Engineer: The target is the protein NrdI.

Target sequence: MLIVYDSMTGNVKRFISKLSLPAVQIQNQMTIDEPYVLITYTTGFGQIPEKVSSFLQKNSKYLIGVAASGNRNWGERFAKSADLISASYNVPVISKFELSGTKSDVEYFKQEVSRIASY

Starting binder: SRKEKAIQAKILIDSFGDPSLVRELMGGEEFEEEEFEELDDDEEYRREYKRFNKISKGYRKKLIKAYDNGESKEVLLSIMAEAVEEFLSQ

Computed backbone of the complex, before any changes:
């Protein structure tokens, strides 16, 4: 299962380093032509990062799920970028994790991705 | 120092979640993602992140209210600056 991601302070990148899955960081004018899961961070008061939003406008066909990093101090806005993407593109929120994630966060994400990839 | 400034920037971005507002708050200084990655396991960063989160809790509630009320960017930056000022005074 391909992981497509973006990161700002290294949190998402560090989470991905624990997954042992093929991963690619979003680049300008990138095209993805196979099923993928998006992992993103959250900006503003729960908003989707601009670079991620632009990527999804061009690459939503093969998106099968989304996860996001955030800070639980924001309460209802914790990792809300995942919820916004889920609503806009009709894909499940696989997981939400804080900063670079715990071992439990990594295991949970891998289990959910494996479940989705079985179909 | 450069490291101390990078620790402060990472704390603010990881806590407030808005890199562009934080960059503006810090006078426009930019940091490479690699600098932040190196700090993830840094003991000073981890300790100061926890301390900032305790100090800034009330300010984050104020920020959410101000944002939801449509307050200006200047008001949001002022609230963030108050949190930083309190953090640095301790």

All structures and binding outcomes here are computed, not measured.

Binder Glu33 hydrogen-bonds to target Ser7 and rests against Met8 and Gly10. Would the design bind better or worse after Glu33Arg?

Analyst: Neither, it is predicted to be similar. Arginine pairs with target Asp6 and bonds to the Ser7 backbone but gives up the packing, apparently an even trade. The starting design remains the running best.

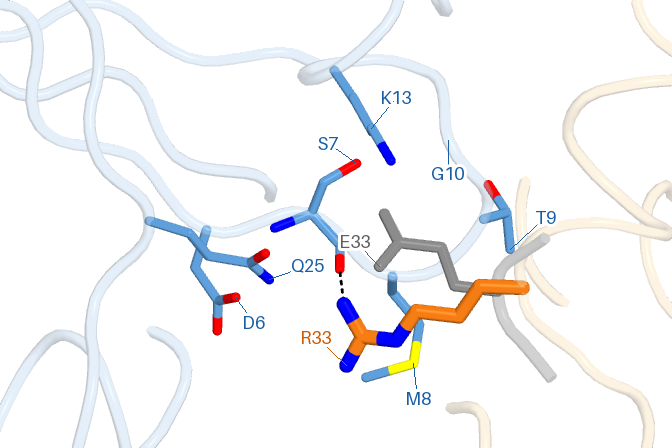
Glu33Arg near target Asp6 and Ser7, with the old side chain gray, the new one orange and target residues blue. In every panel, a dashed line is a polar contact in that particular model; some don't hold up in repeat predictions, and the text doesn't count them.

Engineer: Arg60, in the binder's fourth helix, lies against target Asn73 and Trp74. Say whether Arg60Gln raises binding.

Analyst: It does in the prediction, and becomes the running best. Glutamine keeps that packing and hydrogen-bonds to Asn73, while binder Asn53 and Lys57 gain contacts nearby. A neutral amide seems to suit this asparagine-rich patch.

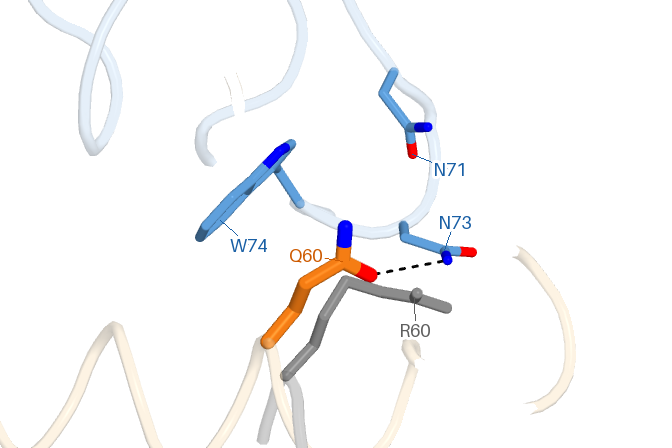
Arg60Gln beside target Asn71, Asn73 and Trp74.

Engineer: Binder Tyr67 leans on target Phe45. Predict the consequence of Tyr67Arg for target engagement.

Analyst: Probably no change, so tyrosine stays. Arginine also lies against Phe45, suggesting that its long stem can substitute for a ring.

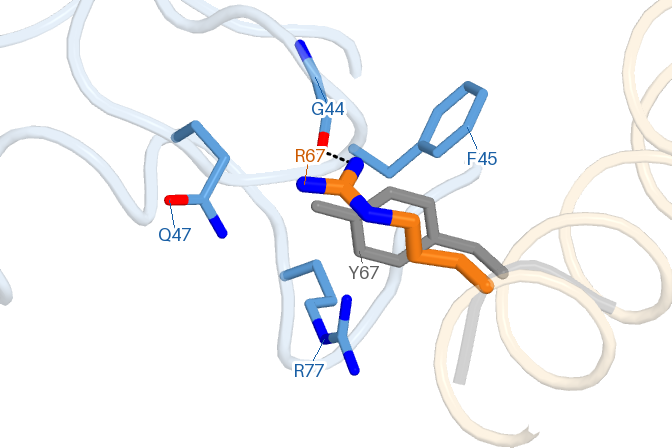
Tyr67Arg near target Phe45 and Arg77.

Engineer: Ser15, in the binder's first helix, makes a backbone hydrogen bond to target Trp74. Better or worse after Ser15Val?

Analyst: Far better, by prediction, and this is the new running best. The backbone bond persists, and a bond to target Asn71 comes from binder Gln60 instead of Asp14's backbone. The contacts don't explain so large a gain; valine's branched bulk may help seat the helices.

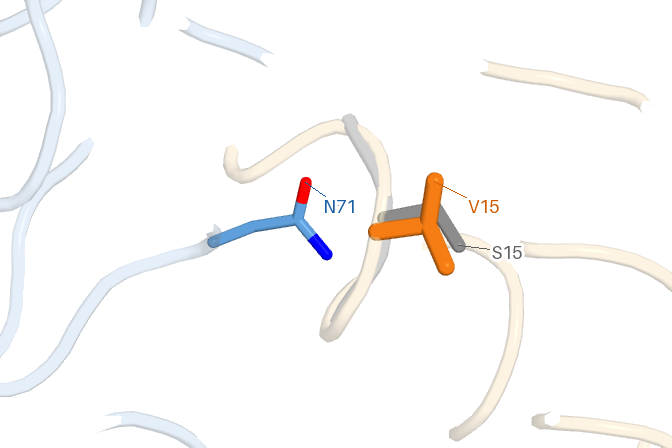
Ser15Val near target Asn71.

Engineer: Returning to binder Tyr67, against target Phe45, say whether Tyr67Trp raises binding.

Analyst: It doesn't; predicted binding is flat, and the mutation is dropped. Tryptophan touches the same Phe45, so any of these three large side chains seems to cover it adequately.

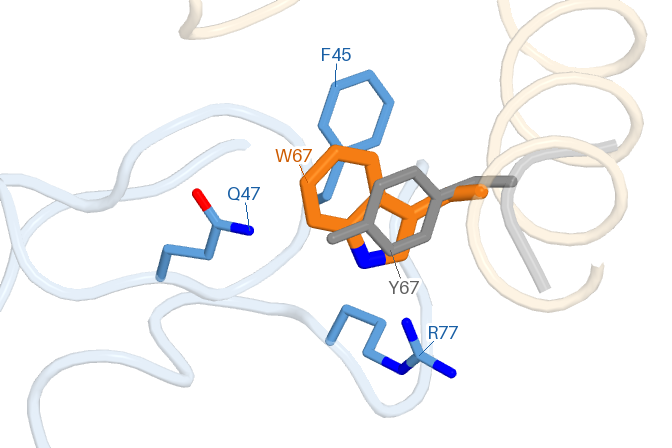
Tyr67Trp near target Phe45, Gln47 and Arg77.

Engineer: Binder Glu33 touches target Ser7 and Met8, binder Phe36 sits on target Thr9, and binder Asp41 pairs with target Arg14. What does Glu33Asn+Phe36Leu+Asp41Glu do to engagement?

Analyst: Probably weakens it, so none is kept. Asn33 loses the hydrogen bond to Ser7 and only grazes that loop, while Leu36 still meets Thr9 and Glu41 keeps the salt bridge. Shorter reach at 33 could matter, but no single mutation can be blamed.

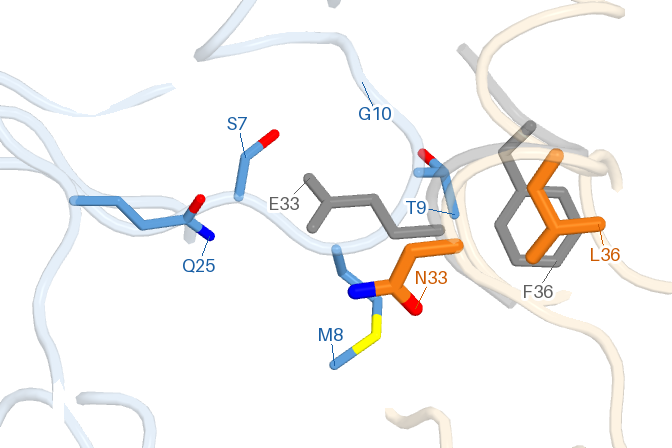
Glu33Asn and Phe36Leu beside target Ser7, Met8 and Thr9.

Engineer: Binder Val15 bonds to target Trp74 through its backbone. Would Val15Ala bind better or worse?

Analyst: Far worse, the prediction says, so valine stays. Alanine's backbone bonds to both Trp74 and target Asn71, yet binder Gln60 loses Asn71 and binder Leu63 leaves Trp74. With serine and alanine both trailing, valine's bulk plausibly supports the surrounding interface.

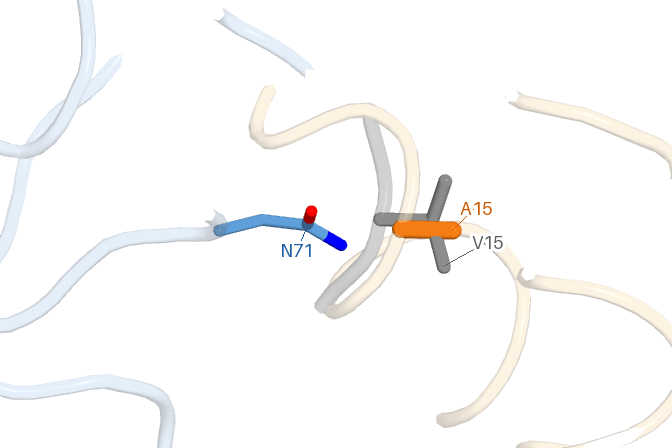
Val15Ala near target Asn71.

Engineer: Binder Gln60 hydrogen-bonds to target Asn71 and Asn73 and touches Trp74. Say whether Gln60Thr raises binding.

Analyst: It doesn't; it lowers predicted binding, and glutamine is retained. Threonine still nestles against Asn73 and Trp74 but makes neither hydrogen bond. It is probably too short, whereas glutamine offers both the reach and the amide.

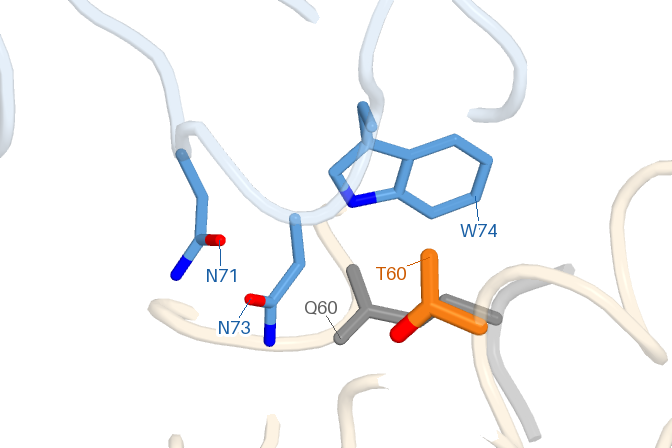
Gln60Thr beside target Asn71, Asn73 and Trp74.

Engineer: Binder Asp14 hydrogen-bonds to target Thr9 and Asn11 and touches Leu99. Predict the consequence of Asp14Ile.

Analyst: Probably no change in engagement, so aspartate remains. Isoleucine gives up those bonds and lies against Thr9 and Leu99. Nonpolar contact may make up for the lost polar ones.

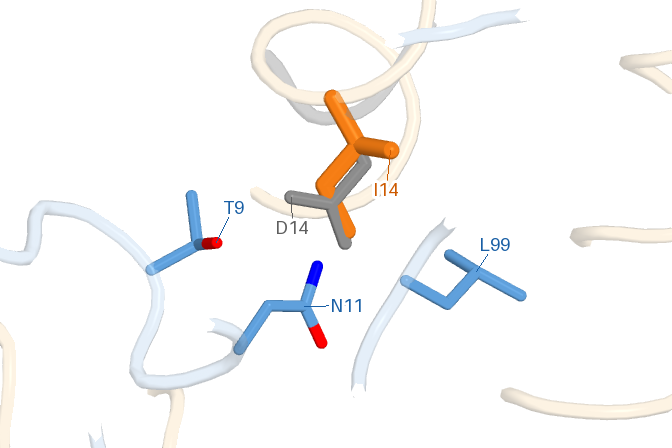
Asp14Ile among target Thr9, Asn11 and Leu99.

Engineer: Binder Leu63 sits against target Phe45 and Trp74. Better or worse after Leu63Arg?

Analyst: Predicted binding is much worse, and leucine stays. Arginine keeps Phe45 but loses Trp74, and binder Gln60's bonds to target Asn71 and Asn73 disappear. A long, charged side chain likely fits poorly by these rings and unsettles its neighbors.

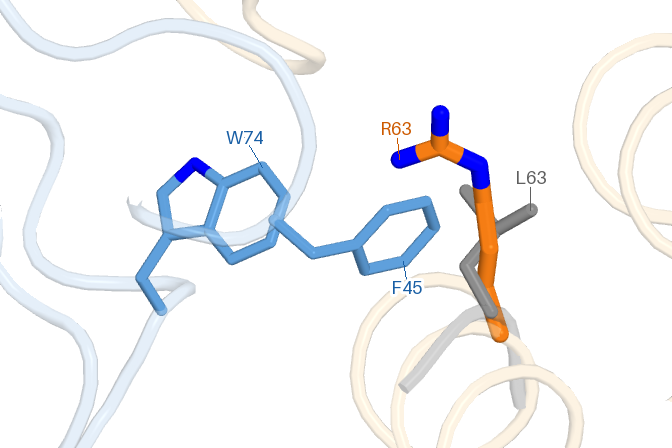
Leu63Arg beside target Phe45 and Trp74.

Engineer: Phe36, in the binder's third helix, covers target Thr9. Say whether Phe36Ser raises binding.

Analyst: It doesn't; the prediction drops sharply, so it is discarded. Serine still touches Thr9 and even bonds to its backbone. That apparently cannot replace a large hydrophobic group, which may also brace the binder's fold.

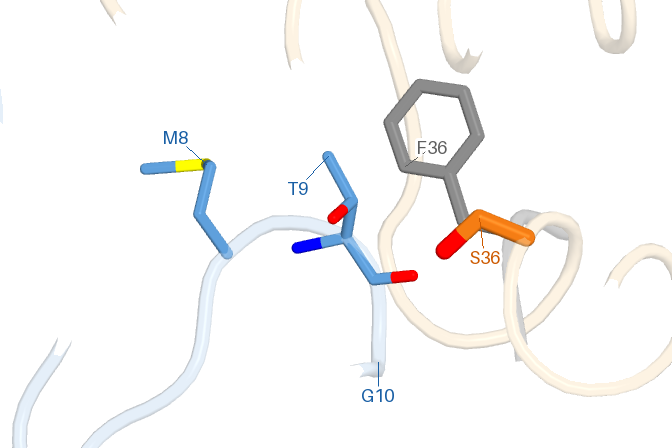
Phe36Ser beside target Met8, Thr9 and Gly10.

Engineer: Binder Glu37 forms a salt bridge with target Lys13. How would Glu37His affect engagement?

Analyst: Probably weaker engagement, leaving the running best unchanged. Histidine rests against target Arg14 instead, and the salt bridge is gone. A mostly neutral ring seems a poor substitute for an acid beside lysine.

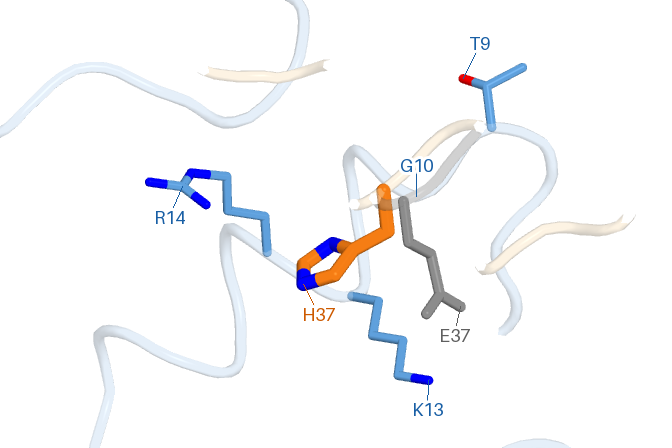
Glu37His near target Lys13 and Arg14.

Engineer: Binder Asp40 touches target Arg14 and forms a salt bridge with it. Better or worse after Asp40Leu?

Analyst: Better, as modelled, making this candidate the running best. Leucine spreads across target Gly10, Asn11 and Arg14. The broader packing probably outweighs the lost charge pair, particularly as binder Asp41 still partners Arg14.

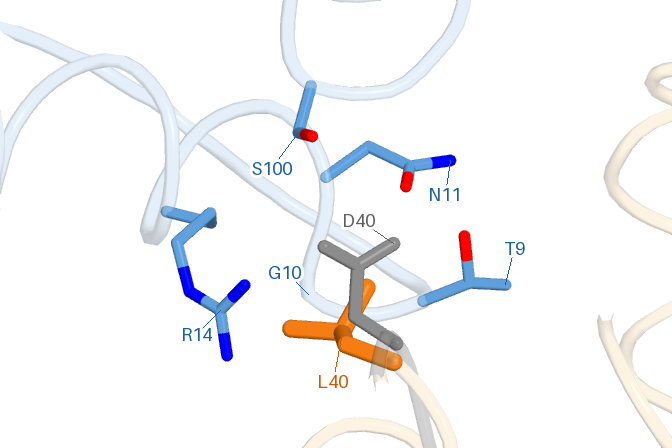
Asp40Leu beside target Gly10, Asn11 and Arg14.

Engineer: Gly17, in a binder loop, shares a backbone hydrogen bond with target Gly44. Say whether Gly17Trp raises binding.

Analyst: It doesn't; computed binding falls, so glycine stays. Tryptophan keeps the bond and reaches target Tyr41, Thr42, Ser69, Gly70 and Asn71. Added contact doesn't explain a loss; perhaps the ring crowds this polar site, or the loop needs glycine's flexibility.

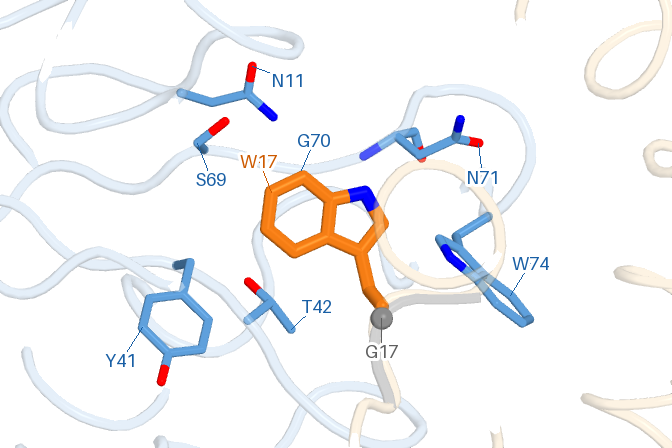
Gly17Trp among target Tyr41, Thr42, Ser69, Gly70 and Asn71.

Engineer: Binder Ile13 rests on target Thr9, while binder Arg46 and Ala81 make no lasting contact with the target. Predict the consequence of Ile13Leu+Arg46Glu+Ala81Leu.

Analyst: Probably stronger engagement, and all three join the running best. Leu13 reaches target Met8 as well as Thr9, while Glu46 and Leu81 still lack steady target contacts. The wider packing may help, but so might changes within the binder, and the credit can't be divided.

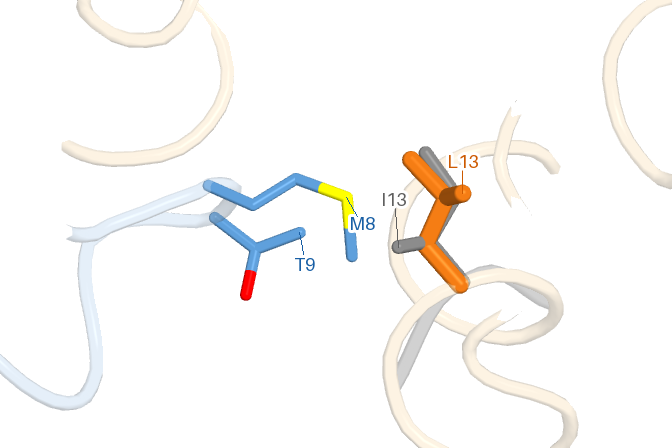
Ile13Leu beside target Met8 and Thr9.

Engineer: Binder Lys3, early in the first helix, has no steady target contact. Better or worse after Lys3Arg?

Analyst: Neither, it should be similar in the model, so lysine stays. Arginine keeps the charge and finds no partner on the target either.

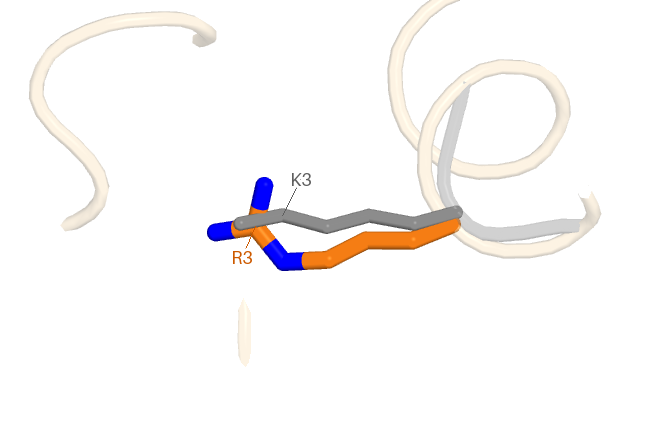
Lys3Arg, with no target residue close enough to be drawn.

Engineer: Which design is best overall?

Analyst: The one carrying Ile13Leu+Ser15Val+Asp40Leu+Arg46Glu+Arg60Gln+Ala81Leu. It is predicted to bind far better than the start, with a confidently modelled interface.

Final binder: SRKEKAIQAKILLDVFGDPSLVRELMGGEEFEEEEFEELLDDEEYEREYKRFNKISKGYQKKLIKAYDNGESKEVLLSIMLEAVEEFLSQ

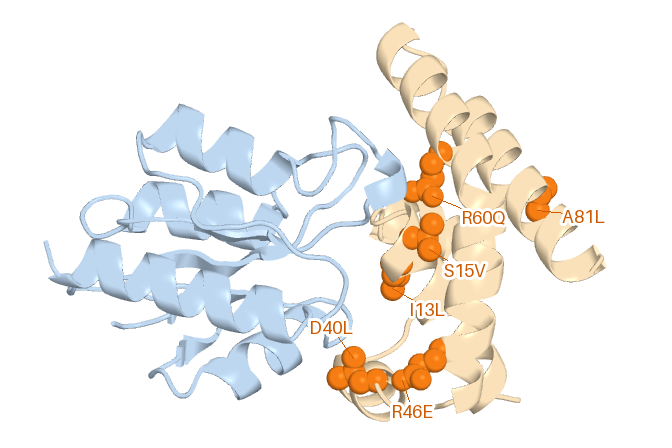
The final complex, with the target pale blue, the binder pale orange and side chains that differ from the start as orange spheres.

Engineer: What does this target want from a binder?

Analyst: The predictions favor hydrophobic cover in two places. Around target Met8 to Asn11, that means a bulky Phe36 and a leucine at binder position 40, possibly helped by Leu13. Against target Phe45 and Trp74, it means Leu63. Valine is strongly favored at binder position 15, although its listed contact is through the backbone.

Among polar contacts, they favor binder Gln60 reaching target Asn71 and Asn73, and binder Glu37 opposite target Lys13. Binder Asp41 pairs with target Arg14, though it is never varied alone. Binder positions 14, 33 and 67 tolerate the single mutations tried.

They disfavor small side chains at 15 and 36, threonine or arginine at 60, arginine at 63, histidine at 37 and tryptophan at 17. An extra hydrogen bond or a wider contact does not by itself improve predicted binding.